# Reading a Nanobody Interface on a DUF1659 Domain-Containing Protein

How does a binder hold a surface that is greasy in the middle and polar around the edges? The site studied here sets that problem. Oily side chains from a strand and two helices form a patch that favors water-shy partners, while lysines, glutamines and a loop with exposed backbone surround it. A good partner must fill the patch without burying charge or leaving polar groups unsatisfied.

The target is a DUF1659 domain-containing protein from Bacillaceae, and the binder is a nanobody. Nothing described here has been made or tested in a laboratory: structures and binding effects alike are computed predictions.

Target sequence: MAQTVAAATSLRIYFETGMNEKGDPIYKSKTLSNVKNSATADQLHQAAQAFGSLSEHPVNSVQRNDTFDVIA

Starting nanobody sequence: DVQLVESGGGLVHPGGSLRLSCAASGRTSSIVAVGWFRQAPGKDREFVAAIFFALDLTYYADSVQGRFTISRDNDKNSVYLQMNSLKPEDTAVYYCAAVAPNTYSDYDSFLIYWGRGTQVTVSS

Modelled complex:
Amino acid sequence: MAQTVAAATSLRIYFETGMNEKGDPIYKSKTLSNVKNSATADQLHQAAQAFGSLSEHPVNSVQRNDTFDVIA
Amino acid sequence: DVQLVESGGGLVHPGGSLRLSCAASGRTSSIVAVGWFRQAPGKDREFVAAIFFALDLTYYADSVQGRFTISRDNDKNSVYLQMNSLKPEDTAVYYCAAVAPNTYSDYDSFLIYWGRGTQVTVSS
């Protein structure tokens, strides 16, 4: 019987760093690795906002990325 | 409020190591993250490393990745920055900063408390 098993969790934070020549926003991201799979949305949100407070750029959006192994 | 005191700075030869400490006192239970920053003469302050308490998660600037390690000692209300393989370009005043929720705001916001800094000099 095949199963999925959590392998990695990361937190990607997008922030706006400026505008291009056409006036479109330029986004950059930072990825915080080695997040425990048990992390809650509240904990992830708090970490992202704390990161934003420590950086010079406002946080635009925050993503959780999970990778699962598929095994038999 | 929160008071931060850095220590452990000094003079070291290139390739050497130093361990910086950031001791927190006051209302430390509200702190959610601690970061280290540095400022060299004539340059802007730059981010070095951060630790986020609830997740026990660390993050490093590219320039120090693999050489510096940030850690926390809950028993001593202290955060450490282990700096290995030091280079002359690491010379700066190093500051710790603590992040806590702003309880006086209707919006979700954070307050940052800064230490006075400790000098690190890497010179042959």
């Amino acid at each position: 019987m095949a199963q999925t098993v959590a392998a990695a969790t990361s937190l990607r934070i997008y922030f706006e760093t400026g505008m291009n020549e056409k006036g479109d926003p330029i986004y950059k991201s930072k990825t915080l690795s080695n997040v425990k799979n048990s992390a809650t949305a509240d904990q992830l949100h708090q970490a992202a906002q704390a990161f934003g407070s420590l950086s010079e750029h406002p946080v635009n959006s925050v993503q959780r990325n999970d990778t699962f192994d598929v095994i038999a | 409020d929160v008071q931060l005191v850095e220590s452990g700075g000094g003079l070291v030869h290139p390739g050497g190591s130093l361990r910086l400490s950031c001791a927190a006192s006051g209302r430390t239970s509200s702190i959610v993250a601690v970061g280290w920053f540095r400022q060299a003469p004539g340059k802007d302050r730059e981010f070095v490393a951060a630790i986020f308490f609830a997740l026990d998660l660390t993050y490093y600037a590219d320039s120090v990745q693999g050489r510096f390690t940030i850690s926390r000692d809950n028993d001593k209300n202290s955060v450490y920055l282990q700096m290995n393989s030091l280079k002359p370009e690491d010379t700066a005043v190093y500051y710790c900063a603590a992040v806590a929720p702003n309880t006086y705001s209707d919006y979700d916001s954070f307050l940052i408390y800064w230490g006075r800094g400790t000098q690190v000099t890497v010179s042959s």

Residues are numbered sequentially along each chain, so nanobody numbers may differ from standard antibody schemes. In the target, Leu32, Val35, Leu44, Ala47, Ala50, Phe51 and Leu54 supply most of the greasy surface; Lys30, Lys36, Gln43, Gln46 and Gln49 supply much of the polar surroundings. Each mutant is compared with the parent, the best design so far.

## The CDR2 loop over strand and helix

What happens with arginine in place of Leu55 and methionine in place of Tyr59? Both binder residues sit in CDR2. In the parent, Leu55 rests against the target's Ala39, Gln43 and Leu44, and Tyr59 lies against its Leu32 and Phe51.

Result: Predicted binding is far weaker, and the parent stays. The model cannot place this mutant reliably, so its new contacts are unknown. Arginine's charge probably suits a partly greasy pocket poorly, but the pair does not show which substitution does the harm.

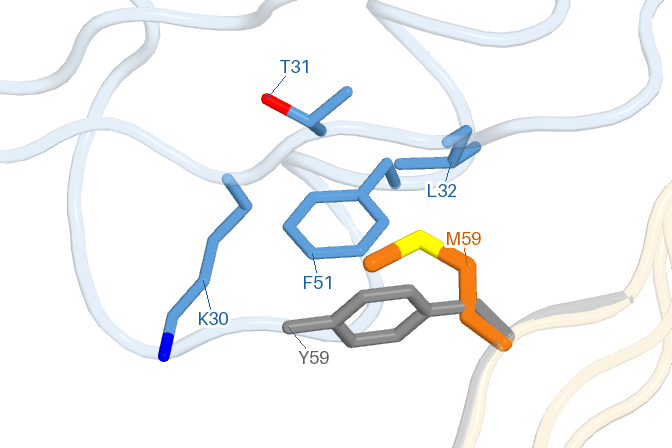
Tyr59 (gray) and its methionine replacement (orange), laid onto the earlier design's pose, near the target's Lys30, Thr31, Leu32 and Phe51 (blue). Each close-up shows one of several predicted models, with close polar atoms joined by dashes; the discussion ignores those that don't recur across predictions.

What does isoleucine in place of Leu55 do? The leucine still touches the target's Ala39, Gln43 and Leu44.

Result: The mutant is level with the parent, which is kept. Ile55 meets the target's Gln43 and Ala47, and the binder's neighboring Asp56 gains a salt bridge with the target's Lys36. Phe52 gives up its contact with Leu32. Isoleucine is as greasy as leucine and similar in size, which likely explains why so little changes.

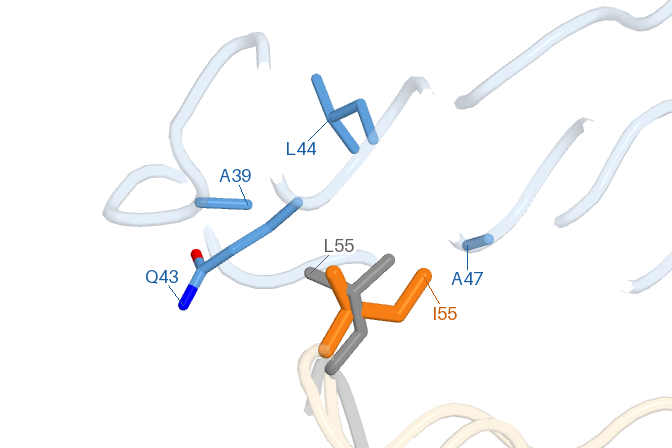
Isoleucine in place of Leu55, with the target's Ala39, Gln43, Leu44 and Ala47.

Can asparagine stand in place of Phe52? This CDR2 phenylalanine covers the target's Leu32, Ala47, Ala50 and Phe51.

Result: Predicted binding is about unchanged, and the parent remains. Asn52 keeps contact with Ala47 and Phe51 only. However, the binder's Ala50 and Leu57 now reach the target's Phe51, and Tyr59 reaches its Phe15, while Val99 loses Ala50. These neighboring contacts may compensate for the lost aromatic surface.

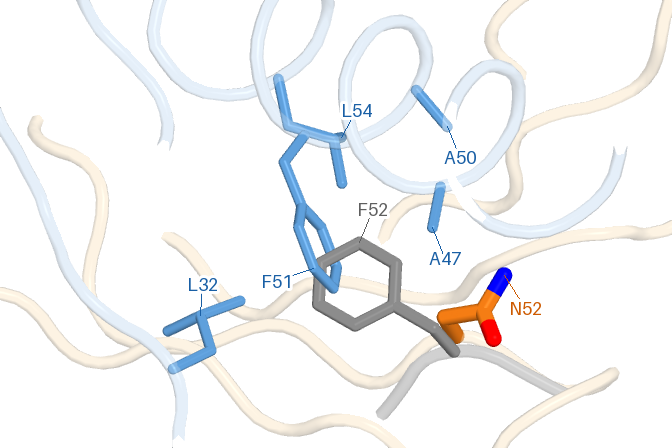
Asparagine in place of Phe52, near the target's Leu32, Ala47, Ala50, Phe51 and Leu54.

How does a mutant fare with valine in place of Ala54 and threonine in place of Leu57? In the parent, Ala54 only brushes the target's Gln43 and Gln46, and Leu57 rests on its Leu32 and Val35.

Result: Predicted binding is stronger, and this mutant becomes the parent. Val54 now lies against Gln43, and its backbone hydrogen-bonds to the target's Lys36. Thr57 keeps Leu32 while its side chain hydrogen-bonds to the backbone of the target's Ser33. Threonine's polarity plausibly suits that exposed backbone, though the two substitutions cannot be credited separately.

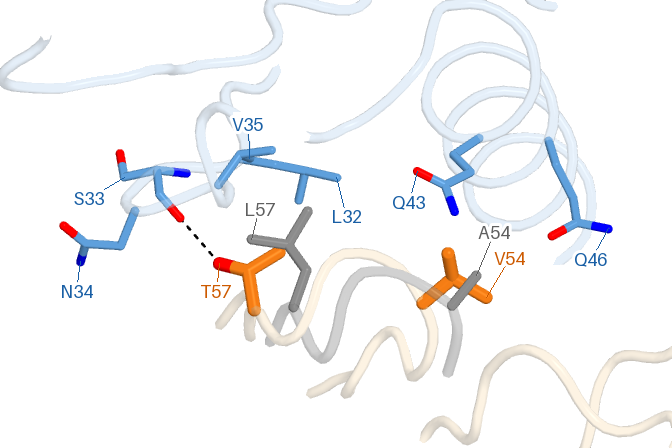
Valine in place of Ala54 and threonine in place of Leu57, with the target's Leu32, Ser33, Asn34, Val35, Gln43 and Gln46.

## Where CDR2 meets CDR3

What follows from glycine in place of Ala50 and leucine in place of Val99? Ala50, in CDR2, grazes the target's Leu54; Val99, in CDR3, sits against the target's Ala50 and Leu54.

Result: The mutant is far inferior by the score, so the parent stands. With no reliable placement, there are no new contacts to read. Leucine is larger than valine and glycine lacks alanine's side chain, so the fit may suffer at either position; the pair leaves the cause open.

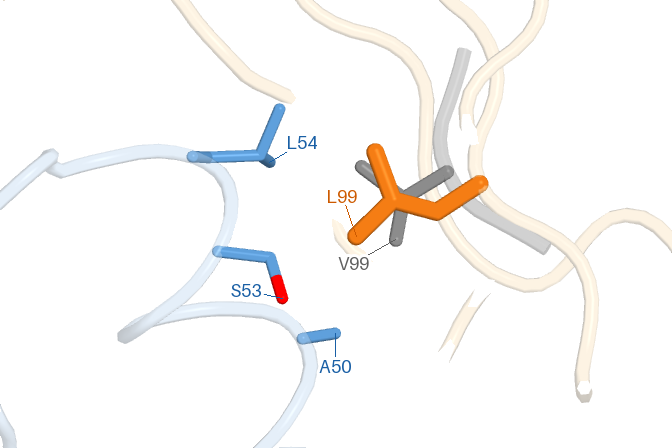
Leucine in place of Val99, near the target's Ala50, Ser53 and Leu54.

Does tyrosine work in place of Leu55? In the current parent, this leucine touches the target's Val35, Gln43, Leu44 and Ala47.

Result: Predicted binding is far weaker, and the parent is unchanged. The modelled complex is too uncertain to say where Tyr55 goes. As this is the only substitution, the loss belongs to it. Tyrosine is bulkier than leucine and carries a polar hydroxyl, so the likely problem is a poor fit in a compact, greasy spot.

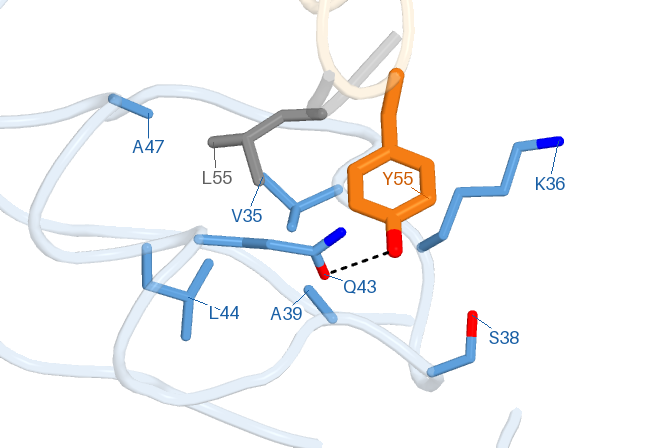
Tyrosine in place of Leu55, near the target's Val35, Lys36, Ser38, Ala39, Gln43, Leu44 and Ala47.

What if asparagine takes the place of Phe52 while leucine takes the place of Phe110? Phe52 now touches the target's Leu32 and Phe51. Phe110, in CDR3, covers its Gln46, Gln49 and Ala50.

Result: This mutant is far inferior by the score, and the parent is retained. Its pose is unreliable, so the new contacts cannot be described. Asparagine at 52 alone costs little in the starting design, which casts suspicion on losing the broad ring at 110. That remains an inference, because leucine at 110 is never tried alone.

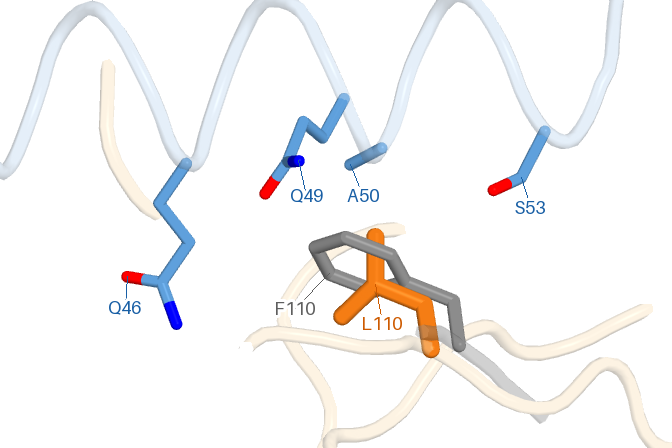
Leucine in place of Phe110, with the target's Gln46, Gln49, Ala50 and Ser53.

## The strand-facing edge of CDR2

What does tryptophan in place of Thr58 change? The threonine makes only slight contact with the target's Leu32.

Result: Predicted binding is stronger, and the mutant becomes the parent. Yet Trp58 itself makes only light contact, with the target's Leu32 and Asn34. Tryptophan offers a much larger aromatic surface, but the contacts listed do not really explain the gain.

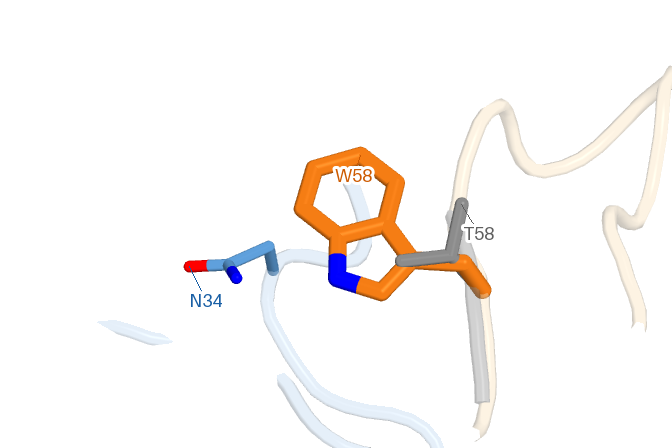
Tryptophan in place of Thr58, near the target's Asn34.

How does arginine in place of Thr57, together with valine in place of Ile112, behave? Thr57 touches the target's Leu32 and hydrogen-bonds through its side chain to the backbone of Ser33. Ile112, in CDR3, sits against the target's Ser53.

Result: Predicted binding is far weaker, and the parent holds its place. No trustworthy pose emerges. Arginine brings bulk and positive charge near the target's Lys36, which may be unfavorable, but the smaller valine at 112 could also contribute.

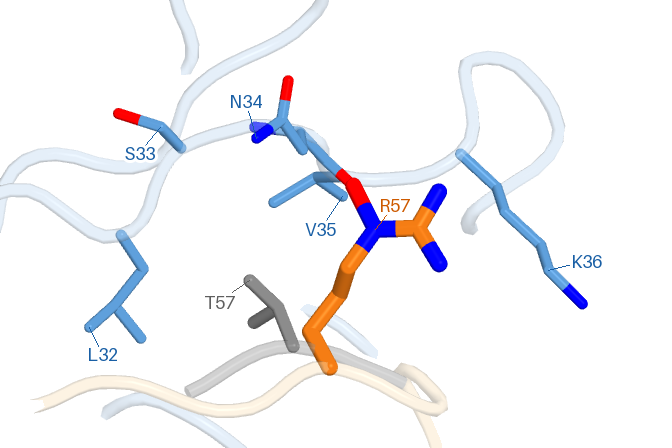
Arginine in place of Thr57, near the target's Leu32, Ser33, Asn34, Val35 and Lys36.

Can asparagine in place of Gly35 combine with aspartate in place of Tyr59? Gly35, in CDR1, just grazes the target's Leu54. Tyr59 spans its Lys30, Thr31, Leu32 and Phe51.

Result: The mutant is far inferior by the score, so the parent is kept. Here the pose is readable. Asn35 presses against Leu54, and Asp59 forms a salt bridge with Lys30 while keeping contact with Leu32. Contacts with Thr31 and Phe51 disappear. Elsewhere the binder's Val32 loses Gln46, and Ile112 exchanges Ser53 for Leu54; Thr57 gains Val35 and Phe110 gains Ser53. The new charge pair probably does not repay the lost aromatic surface, though Asn35 may share the blame.

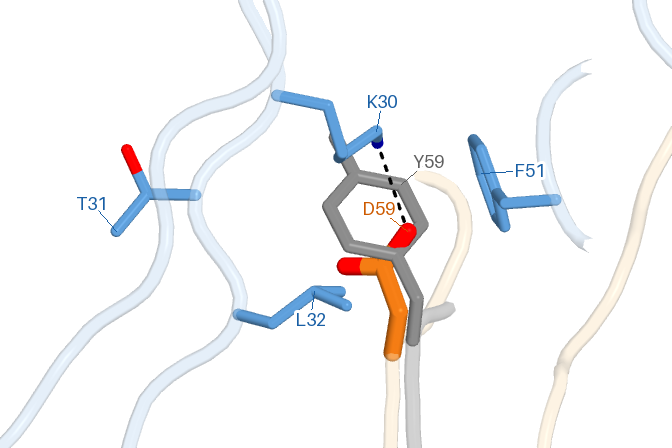
Aspartate in place of Tyr59, with the target's Lys30, Thr31, Leu32 and Phe51.

What do leucine in place of Phe52 and glutamate in place of Asp56 do together? Phe52 rests on the target's Leu32 and Phe51, while Asp56 lightly meets Asn34.

Result: The mutant is on a par with the parent, which stays. Leu52 preserves both greasy contacts, and Glu56 forms a salt bridge with the target's Lys36. The binder's Ala50 gains Phe51 and its Phe110 gains Ser53, but Val32 loses Gln46. Leucine probably serves here because it is also greasy; the added salt bridge brings no net predicted benefit.

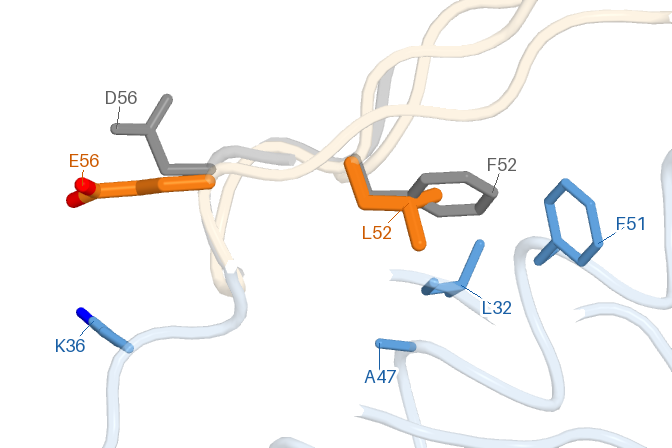
Leucine in place of Phe52 and glutamate in place of Asp56, near the target's Leu32, Lys36, Ala47 and Phe51.

## CDR1 beside the CDR2 tip

What happens with leucine in place of Ala33 and isoleucine in place of Leu55? Ala33, in CDR1, makes slight contact with the target's Ala50 and Leu54. Leu55 touches its Val35, Gln43, Leu44 and Ala47.

Result: Predicted binding is stronger, and this mutant becomes the parent. Leu33 now lies firmly against the target's Ala50 and Phe51. Ile55 keeps all four contacts and adds a backbone-to-backbone hydrogen bond with Lys36. Phe52 gains Ala47, Asp56 gains Lys36 and Thr57 gains Val35, while Val32 loses Gln46. Extra greasy surface at 33 is a plausible source of the gain, but the pair does not isolate it.

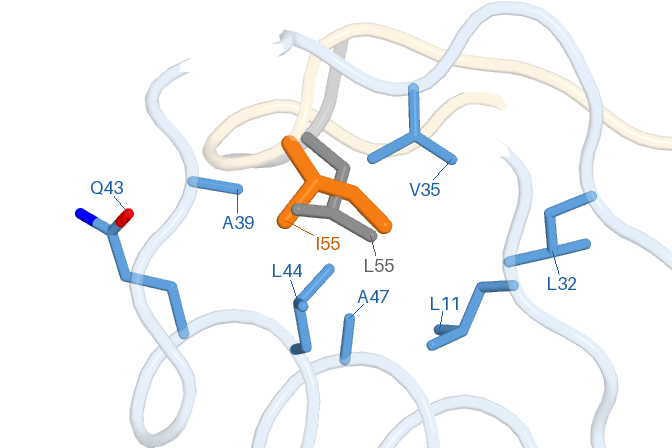
Isoleucine in place of Leu55, with the target's Leu11, Leu32, Val35, Ala39, Gln43, Leu44 and Ala47.

## The CDR3 loop, from base to tip

Does proline in place of Asp106 matter? This CDR3 aspartate has no steady contact with the target.

Result: Predicted binding is essentially the same, and the parent stays. Pro106 also makes no steady contact. The binder's Val32 gains the target's Gln46 and Ala50, without a clear benefit. Distance from the target probably explains the small effect.

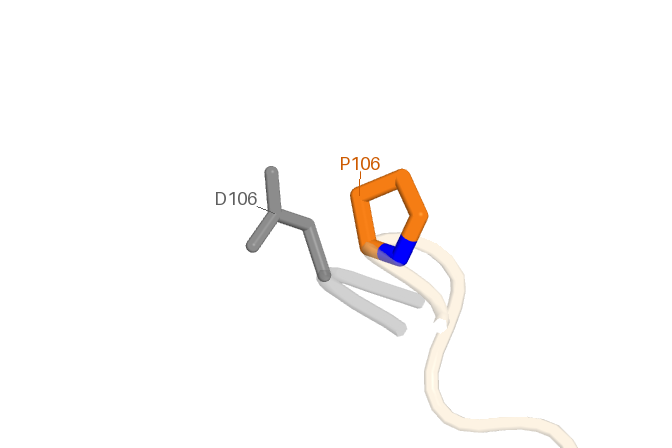
Proline in place of Asp106, with no target residue close enough to be drawn.

What does tyrosine in place of Asp108 do? The aspartate makes only passing contact with the target's His45.

Result: There is no clear change, so the parent is retained. Tyr108 settles into no steady contact. Removing a charge and adding an aromatic ring seems to matter little where the original contact is so slight.

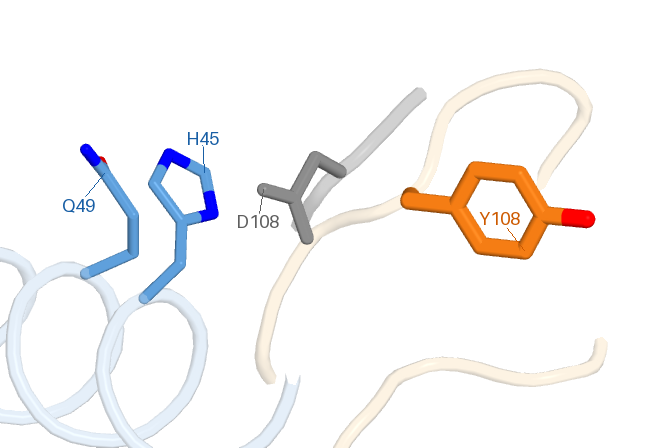
Tyrosine in place of Asp108, near the target's His45 and Gln49.

How does methionine perform in place of Val99? The valine sits against the target's Ala50 and Leu54.

Result: Predicted binding is weaker, and the parent remains. Met99 keeps both contacts, and the binder's Leu33 gains Leu54. But Phe110 loses Ser53, and Ile112 loses both Ser53 and Leu54. Methionine is longer than valine, so it may disturb its neighbors even while holding its own contacts.

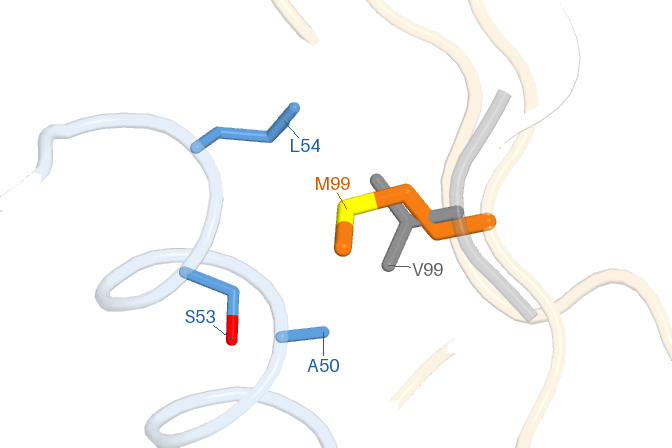
Methionine in place of Val99, near the target's Ala50, Ser53 and Leu54.

What follows from alanine in place of Ser105? The serine has no lasting contact with the target.

Result: The mutant matches the parent, which is kept. Ala105 also stands clear of the target. Losing a small polar group here likely matters little because the target is not close by.

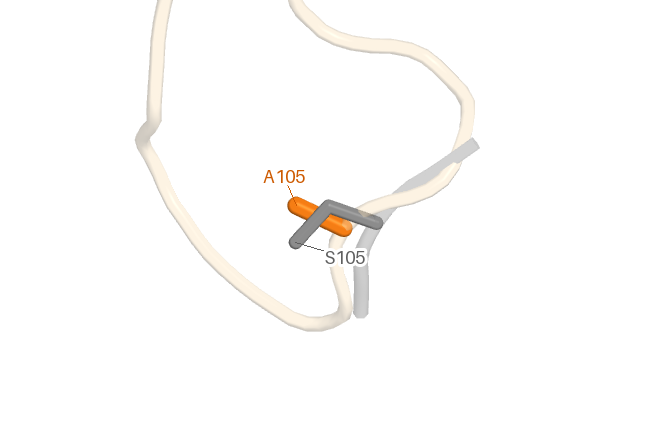
Alanine in place of Ser105, with no target residue close enough to be drawn.

Can arginine take the place of Tyr107? The tyrosine makes no steady contact with the target.

Result: Predicted binding barely moves, and the parent stands. Arg107 finds no steady partner either, so its positive charge appears to have little to act on.

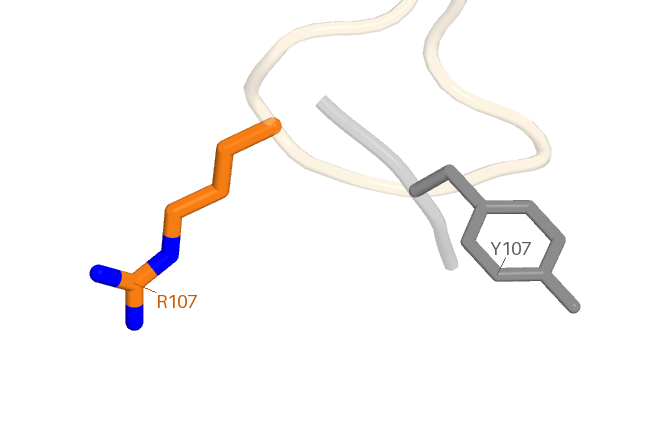
Arginine in place of Tyr107, with the old binder laid onto the new pose and no target residue close enough to be drawn.

What if arginine in place of Tyr107 is joined by tyrosine in place of Asp108? Tyr107 has no steady contact; Asp108 only brushes the target's His45.

Result: The mutant scores about level with the parent, which is not replaced. Arg107 remains without a steady contact, but Tyr108 now rests against His45. That aromatic contact is probably too peripheral to add much.

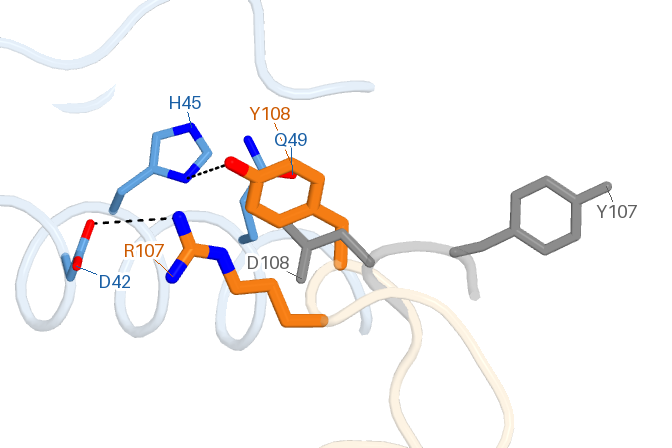
Arginine in place of Tyr107 and tyrosine in place of Asp108, near the target's Asp42, His45 and Gln49.

## The best design

The last parent is the overall best. It carries leucine in place of Ala33, valine in place of Ala54, isoleucine in place of Leu55, threonine in place of Leu57 and tryptophan in place of Thr58. Its predicted binding is far stronger than the starting design's, and its modelled interface is confident.

Final nanobody sequence: DVQLVESGGGLVHPGGSLRLSCAASGRTSSIVLVGWFRQAPGKDREFVAAIFFVIDTWYYADSVQGRFTISRDNDKNSVYLQMNSLKPEDTAVYYCAAVAPNTYSDYDSFLIYWGRGTQVTVSS

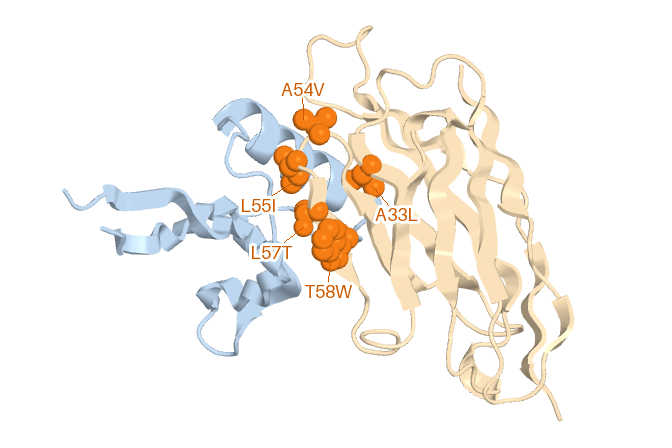
The whole final complex, with the target pale blue, the binder pale orange and the side chains that differ from the start as orange spheres.

## What this target wants from a binder

The predictions favor a greasy core framed by a few well-placed polar contacts. At binder position 55, a compact aliphatic side chain suits the pocket around the target's Val35, Leu44 and Ala47: leucine and isoleucine both serve, while tyrosine is strongly disfavored. Arginine also appears in a failing pair. Leucine at 33 and valine at 54 belong to improving pairs, so they are promising but not individually proven.

Position 57 favors threonine, which touches Leu32 and hydrogen-bonds to the backbone of Ser33; arginine there is suspect. Tryptophan at 58 helps by itself, for reasons the contacts leave unclear. Tyrosine at 59 bridges the target's Lys30 and Phe51, and both mutants that replace it fare far worse, each with a second substitution present.

In CDR3, valine at 99 is the best choice tried, and methionine is worse. Keeping phenylalanine at 110 and isoleucine at 112 is prudent, since each is lost only in a failing pair. Position 52 is more forgiving: asparagine alone, or leucine alongside glutamate at 56, leaves the prediction about level.

Avoid trading greasy or aromatic contact for charge merely to gain a salt bridge: pairing with Lys30 or Lys36 brings no clear predicted advantage here. The outer CDR3 positions 105 to 108 tolerate the changes tried, so they offer freedom but little expected gain in affinity.